# Fitting a minibinder to a DUF2695 protein

How does a small protein cover a greasy patch that has charged groups all around it? Burying nonpolar surface is favorable, but taking water away from a charge is costly unless a partner replaces it. This is the problem posed by our target, a DUF2695 domain-containing protein from a Candidatus Lokiarchaeota archaeon.

Target sequence: MKKRDLEKFFIRLEELLETNGCNARDLTNAEIILNEMNIPRKEQEEFLADCRDSGGFCDCEIFLNSEDYLREKYNKA

Starting binder, 82 residues: SARFLLRLAVMHERVLLESGEFTDEEIRQKSIPVVKKFKQILRENGIYDVTPVDEVQRRLEKGINVRKQVEELISLIEEALQ

The two are predicted to dock like this:
Amino acid sequence: MKKRDLEKFFIRLEELLETNGCNARDLTNAEIILNEMNIPRKEQEEFLADCRDSGGFCDCEIFLNSEDYLREKYNKA
Amino acid sequence: SARFLLRLAVMHERVLLESGEFTDEEIRQKSIPVVKKFKQILRENGIYDVTPVDEVQRRLEKGINVRKQVEELISLIEEALQ
Repeated sequence: MKKRDLEKFFIRLEELLETNGCNARDLTNAEIILNEMNIPRKEQEEFLADCRDSGGFCDCEIFLNSEDYLREKYNKA
Repeated sequence: SARFLLRLAVMHERVLLESGEFTDEEIRQKSIPVVKKFKQILRENGIYDVTPVDEVQRRLEKGINVRKQVEELISLIEEALQ
């Protein structure tokens, strides 16, 4: 994922969480957003693995646990 | 923003406690990073004496009264949001 895509992803995820909340179980909203953005499946799988590797097992945890890690990885890459 | 992250933390921890879908160990594992994030937010906002939050973290790491400690965590976060 490009740096610009990561910013769009977080903006969209914030919108969905404020509207729908979180079930604390899965990354369903994250997956929906990656599809909306037409991110290739291989890149989607890599991004979701990065979330899980940094403690992001649900959509809230992406913000709480993964955000700093993702920004460091994808802003420097 | 800090307020957004704190609101997310409260929502997340309430789902863990109240949904009936999580074991004590799942709650413990998922809550320890939230406690650490809360401490980071407090320090970034000039609150360096985080003794009550450190106690919650210590008890969660030891597995002591997990659900009660999450209730205390929520209370501390809500106090910070006021």

The target's Leu17, Cys60, Phe63 and Leu64 form the nonpolar patch. Around it lie the acidic Glu14, Glu18, Glu61, Glu67 and Asp68, and a loop running from Gly21 to Arg25. The binder lays its first helix across the patch, while the following loop and second helix reach the edges.

All structures and outcomes here are model predictions, and none has been checked by experiment. Each design changes the parent, meaning the best binder so far, and is compared with it.

## Design 1

What happens with lysine in place of Leu5, alanine in place of Met11 and tyrosine in place of Lys37? The design is predicted to bind far worse than the parent.

On the first helix, Lys5 still lies against the target's Phe63 and adds a salt bridge to its Glu67. But Ala11 lacks methionine's reach to the target's Gly21, and uncharged Tyr37, on the second helix, gives up the salt bridge to its Asp68. The binder's His12 also leaves the target's Cys60. These losses may outweigh the new bridge, though we cannot apportion the blame.

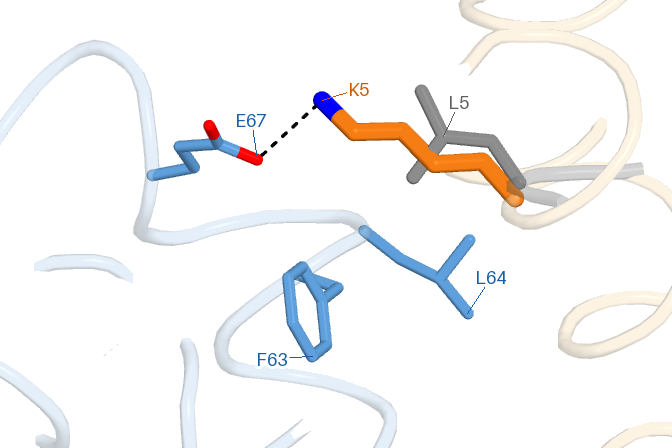
Lysine in place of Leu5, with the old side chain gray, the new one orange and the target's Phe63, Leu64 and Glu67 blue. In every panel, a dashed line is a polar contact in that particular model; the text counts only contacts that most of the models share.

## Design 2

How does the binder fare with methionine in place of Leu5, phenylalanine in place of Leu16 and glutamine in place of Glu21? It scores far below the parent.

Met5 extends its contact from the target's Phe63 to Leu64, while Phe16, like the leucine, only grazes the target's Ala24. In the binder's loop, neutral Gln21 trades a salt bridge with the target's Arg25 for a backbone hydrogen bond. Meanwhile, the binder's His12 and Val15 lose the target's Ala24 and Asn23, respectively, suggesting a looser fit along that loop.

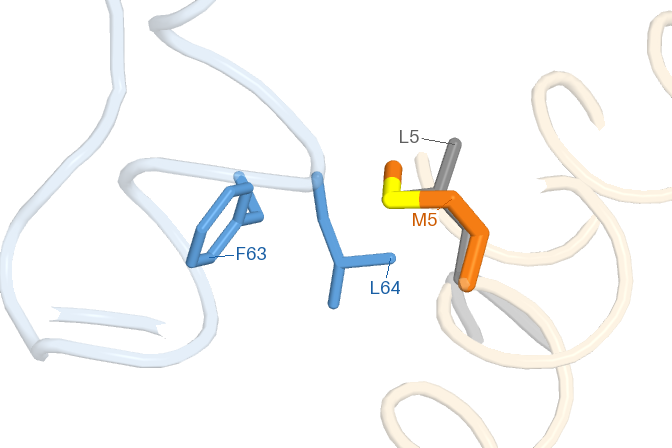
Methionine in place of Leu5, beside the target's Phe63 and Leu64.

## Design 3

What about glutamate in place of Lys30, alanine in place of Pro33 and proline in place of Lys37, all on the second helix? Together they are predicted to be strongly deleterious.

Two salt bridges disappear. Glu30 puts a negative charge beside the target's Glu61, the lysine's former partner, and Pro37 rests on the target's Leu64 instead of pairing with Asp68. Ala33 stays peripheral, as the proline was. Charge repulsion is a plausible cause, but proline can also distort a helix, and this design cannot separate the two.

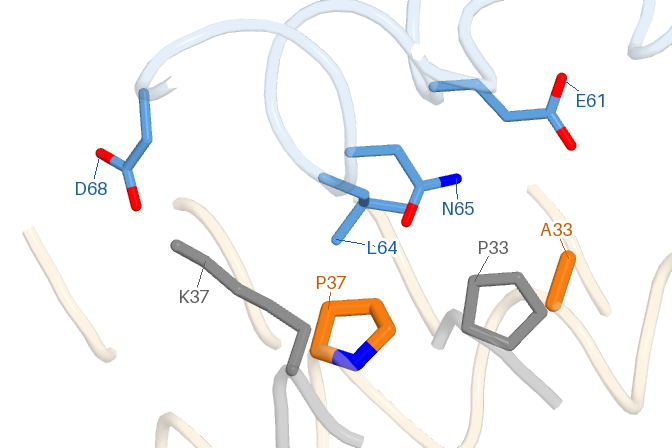
Proline in place of Lys37 and alanine in place of Pro33, with the target's Glu61, Leu64, Asn65 and Asp68.

## Design 4

Can asparagine serve in place of His12? This design is predicted to bind worse.

From the middle of the first helix, histidine touches the target's Ala24, Cys60, Glu61 and Leu64, and hydrogen-bonds to Glu61. Asparagine keeps only the contact with Cys60. Its small polar side chain probably fills this space poorly, and it makes no hydrogen bond to the target in return.

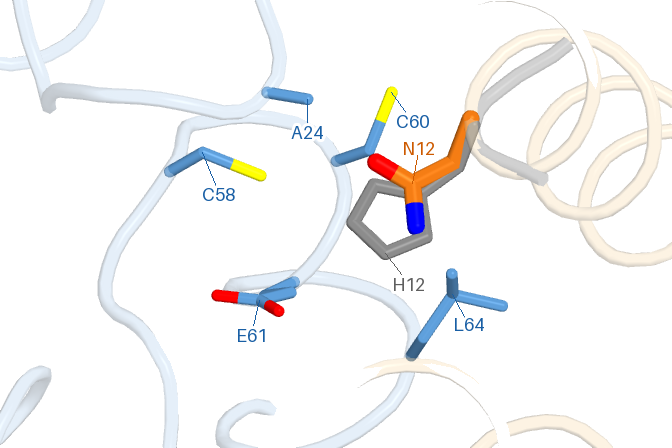
Asparagine in place of His12, among the target's Ala24, Cys58, Cys60, Glu61 and Leu64.

## Design 5

What follows from valine in place of Leu5, lysine in place of His12 and tyrosine in place of Phe22? The combination scores far below the parent.

No reliable bound arrangement emerges, so we can describe only what is disturbed. In the parent, Leu5 covers the target's Phe63, His12 sits by its Cys60 and Glu61, and Phe22 rests on its Ala24 and Arg25. Both ends and the middle of the interface change at once, and the culprit is unclear.

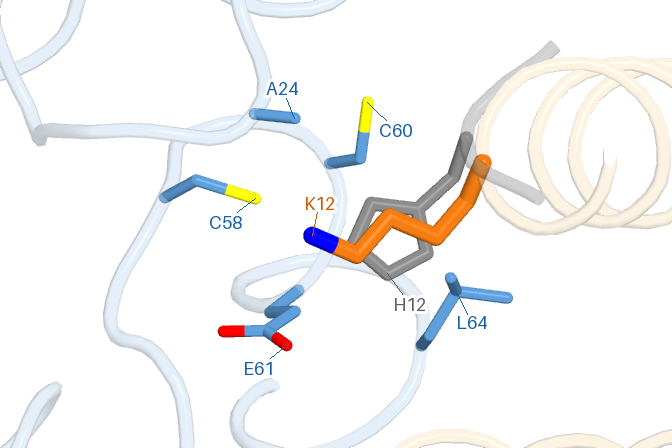
Lysine in place of His12, with the target's Ala24, Cys58, Cys60, Glu61 and Leu64.

## Design 6

Does the site accept tyrosine in place of Phe4, phenylalanine in place of Ala9 and valine in place of Lys30? Predicted binding is much worse.

Again, the binder's placement is too uncertain to read contacts from it. The changes add a hydroxyl to a ring that lay against the target's Glu14, Glu18 and Phe63, put bulk where alanine just brushed its Leu64, and remove the charge that paired with its Glu61. Any of these could contribute.

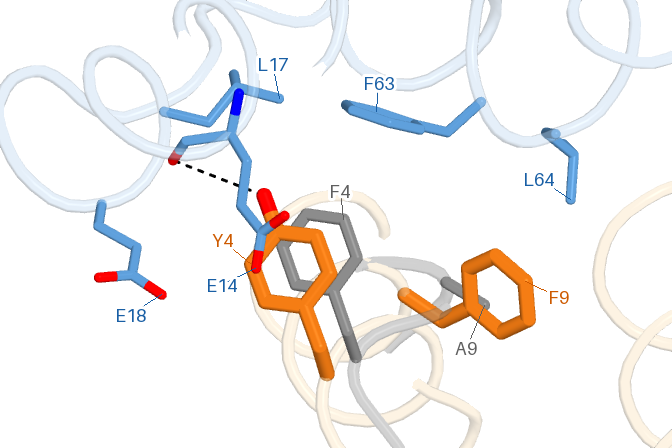
Tyrosine in place of Phe4 and phenylalanine in place of Ala9, near the target's Glu14, Leu17, Glu18, Phe63 and Leu64.

## Design 7

Is arginine in place of Lys37 an even trade? It scores below the parent.

Arginine preserves the salt bridge to the target's Asp68 and adds contact with its Leu64, so the contacts do not explain the drop. Keeping the charge and touching more of the target is no guarantee of a better prediction.

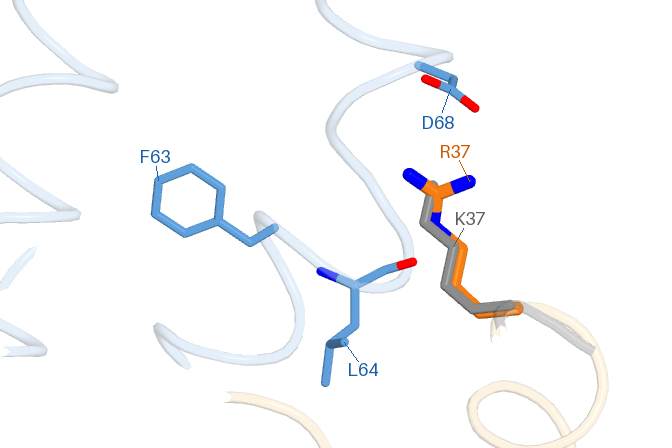
Arginine in place of Lys37, by the target's Phe63, Leu64 and Asp68.

## Design 8

What does lysine in place of His12 do on its own? The change is predicted to be deleterious.

Lys12 forms a salt bridge with the target's Glu61 and still touches Cys60, but loses histidine's contacts with Ala24 and Leu64. The binder's Lys30 also loses its own bridge to that glutamate. The two lysines may be competing for one partner, so that the design swaps bridges while giving up nonpolar contact.

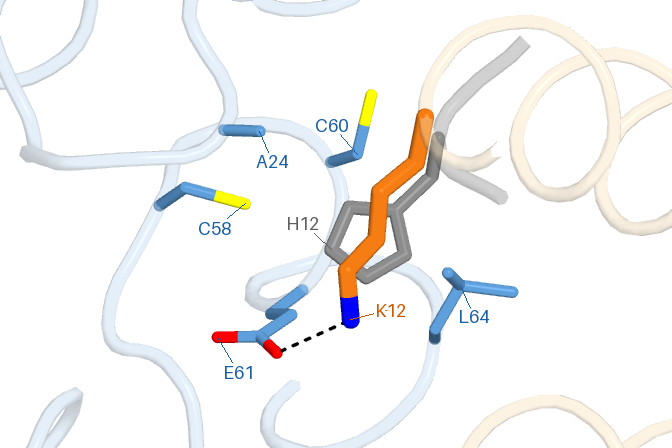
Lysine in place of His12, amid the target's Ala24, Cys58, Cys60, Glu61 and Leu64.

## Design 9

And glutamate in place of Lys30, with nothing else changed? The binder is predicted to bind far worse.

An attraction to the target's Glu61 becomes a close meeting of two negative charges. The binder's His12 also loses the target's Ala24 and Leu64, as though repulsion unsettles the neighboring packing. This change alone is enough for a large drop, so it could account for design 3 without the other two.

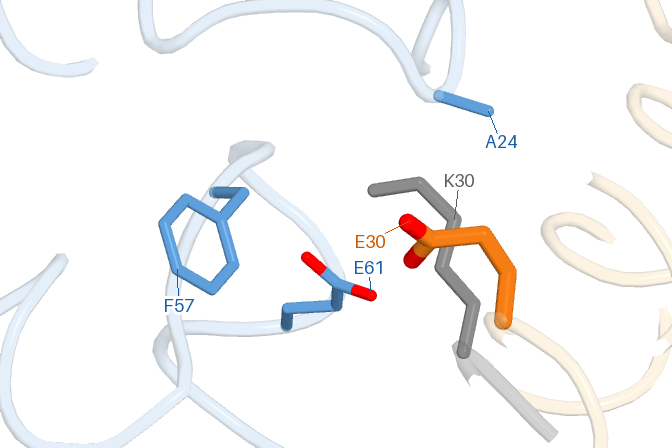
Glutamate in place of Lys30, near the target's Ala24, Phe57 and Glu61.

## Design 10

Does leucine in place of Gln40 make a difference? It is predicted to be essentially neutral, and the parent stays.

Glutamine, farther along the second helix, only skims the target's Asp68, and leucine makes no lasting contact at all. The position seems to lie too far out for this swap to matter.

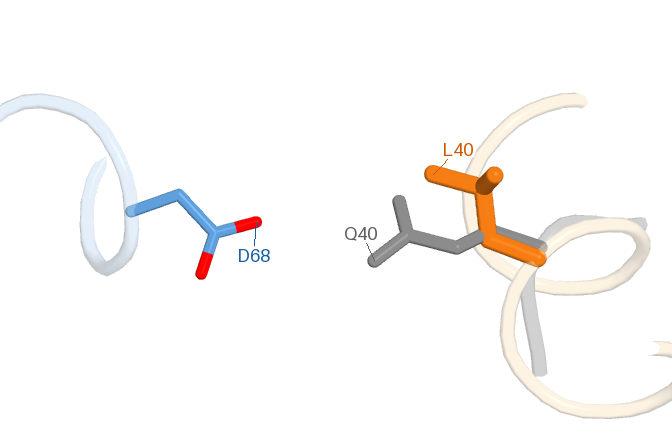
Leucine in place of Gln40, with the target's Asp68.

## Design 11

What of methionine in place of Leu16? The design scores about level with the parent and is not carried forward.

Both side chains make only glancing contact with the target's Ala24. Exchanging one nonpolar group for another at the margin of the first helix apparently buries nothing new.

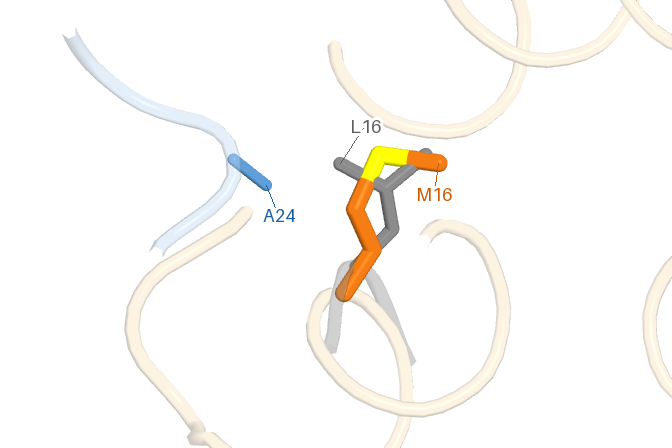
Methionine in place of Leu16, near the target's Ala24.

## Design 12

How do histidine in place of Phe4, lysine in place of His12 and histidine in place of Lys30 work together? The result falls far below the parent.

His4 hydrogen-bonds to the target's Glu14 but lets go of Glu18 and Phe63. Lys12 bridges to the target's Glu61 and touches Cys58 and Cys60, while His30 scarcely reaches Glu61. Elsewhere, the binder's Met11 gains the target's Cys60, and its Lys37 loses the bridge to Asp68. The new polar bonds apparently cannot make up for the lost packing and the two original lysine bridges.

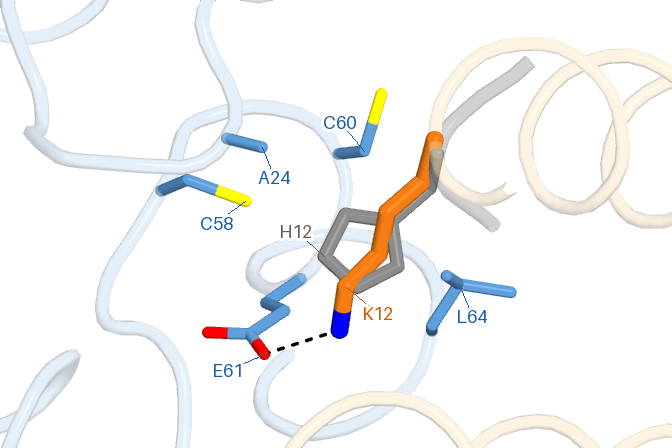
Lysine in place of His12, shown with the target's Ala24, Cys58, Cys60, Glu61 and Leu64.

## Design 13

What comes of tryptophan in place of Leu8, lysine in place of His12 and tryptophan in place of Phe22? Their predicted effect is severely deleterious.

The model finds no convincing way to seat this binder. In the parent, Leu8 nestles among the target's Leu17, Cys60 and Phe63, where tryptophan may be too large. That remains a guess, since Lys12 is already unfavorable alone and the ring facing the target's loop has grown too.

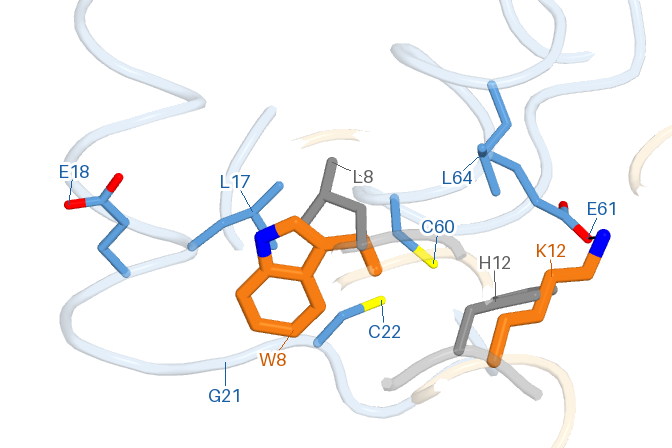
Lysine in place of His12 and tryptophan in place of Leu8, with the target's Leu17, Glu18, Gly21, Cys22, Cys60, Glu61 and Leu64.

## Design 14

What happens with isoleucine in place of Leu8, leucine in place of His12 and asparagine in place of Glu21? The design is predicted to bind better and becomes the parent, with all three changes.

Ile8 keeps the target's Cys60 and trades Leu17 and Phe63 for Leu64. Leu12 gives up the hydrogen bond to the target's Glu61 but covers Ala24 and Cys60 with a nonpolar side chain. Asn21 replaces the salt bridge to the target's Arg25 with a backbone hydrogen bond.

Other binder residues adjust: Glu26 now pairs with the target's Arg25, Met11 reaches its Cys60, and Lys30 hydrogen-bonds to the backbone of its Ala24. A greasier center with well-paired edges may explain the gain, but no single change can claim it.

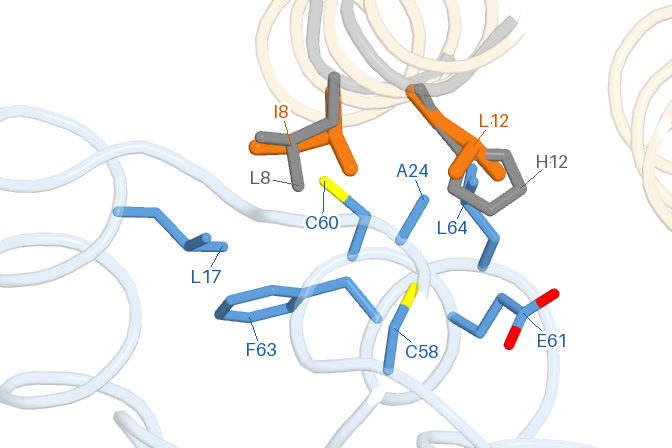
Leucine in place of His12 and isoleucine in place of Leu8, with the target's Leu17, Ala24, Cys58, Cys60, Glu61, Phe63 and Leu64.

## Design 15

How does this parent respond to phenylalanine in place of Lys30? Predicted binding becomes far worse.

Lysine's amino group serves both the target's Glu61 and the backbone of its Ala24. The aromatic ring can make neither bond and hardly meets either residue. Together with design 9, this suggests that avoiding repulsion is not enough here: the positive, hydrogen-bonding tip itself matters.

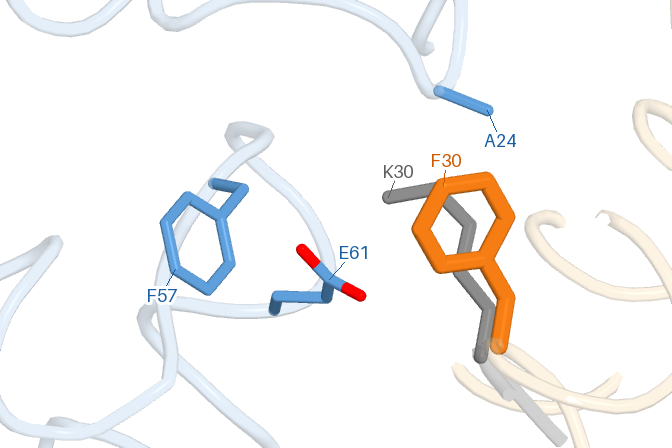
Phenylalanine in place of Lys30, beside the target's Ala24, Phe57 and Glu61.

## Design 16

What about arginine in place of Val15, aspartate in place of Glu26 and arginine in place of Lys37? This design scores below the parent.

Arg15 touches the target's Asn23 and Ala24, as valine does, and Arg37 keeps the bridge to its Asp68. Asp26, one carbon shorter than glutamate, no longer holds the target's Arg25, and the binder's Lys30 loses its backbone hydrogen bond. Lost reach is a reasonable explanation, although Arg37 was also unfavorable alone in the earlier parent.

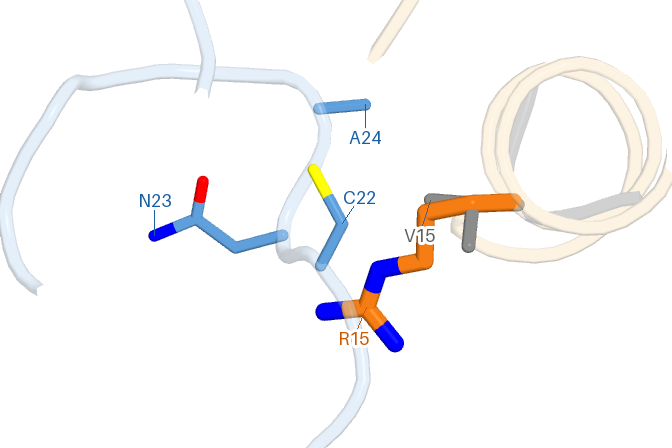
Arginine in place of Val15, by the target's Cys22, Asn23 and Ala24.

## Design 17

What does methionine in place of Phe4 do? The change is predicted to be beneficial, and it is kept.

Near the start of the first helix, methionine touches the target's Glu14 and Phe63, just as the ring does in the parent. The difference appears nearby, where the binder's Ile8 gains the target's Phe63 and its Ala9 settles against Leu64. A slimmer, more flexible side chain may let the helix sit closer to the patch.

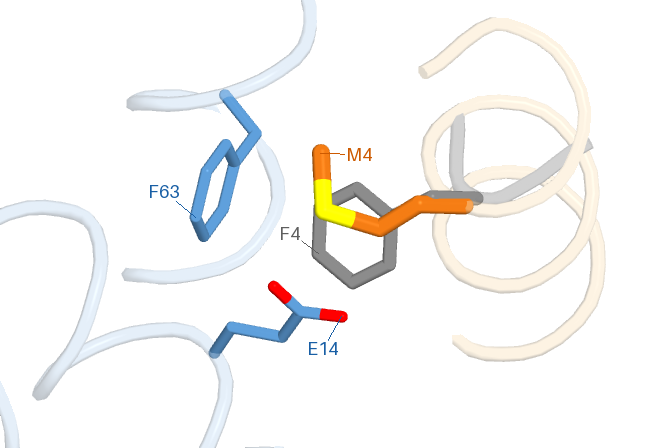
Methionine in place of Phe4, with the target's Glu14 and Phe63.

## The resulting binder

Design 17 is the best overall, combining Met4, Ile8, Leu12 and Asn21. It scores far above the starting binder, and its interface is predicted with confidence.

Final sequence: SARMLLRIAVMLERVLLESGNFTDEEIRQKSIPVVKKFKQILRENGIYDVTPVDEVQRRLEKGINVRKQVEELISLIEEALQ

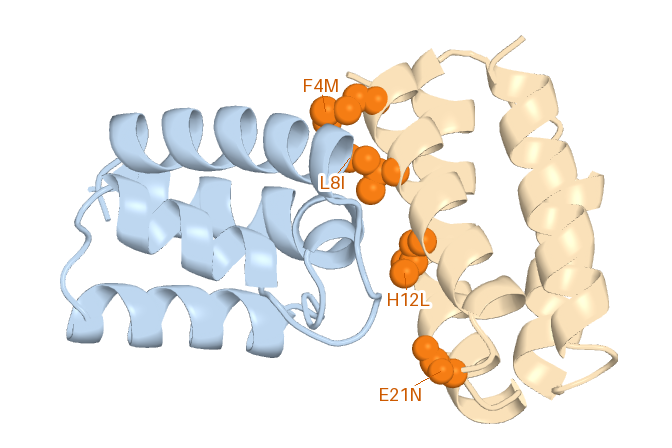
The final complex, with the target pale blue, the binder pale orange and the side chains that differ from the start as orange spheres.

## What does this target want from a binder?

The predictions favor a nonpolar first helix with side chains of moderate size. The binder's Met4, Leu5, Ile8, Met11 and Leu12, helped by Ala9, cover the target's Leu17, Cys60, Phe63 and Leu64, while Val15 and Phe22 rest on the target's loop. Of these, only methionine at position 4 shows a predicted benefit in isolation.

At the edges, they favor polar partners of suitable charge and length. The binder's Lys30 has the clearest support, linking the target's Glu61 and Ala24 backbone. Lysine is also preferred to arginine at position 37, opposite the target's Asp68, and the binder's Glu26 and Asn21 hold the target's Arg25.

The models argue against an acidic or aromatic residue at binder position 30 and against asparagine or lysine at position 12. Larger aromatic groups at positions 8, 9 and 22 deserve caution, though they appear only in combinations. The single changes at the peripheral positions 16 and 40 offer no predicted gain.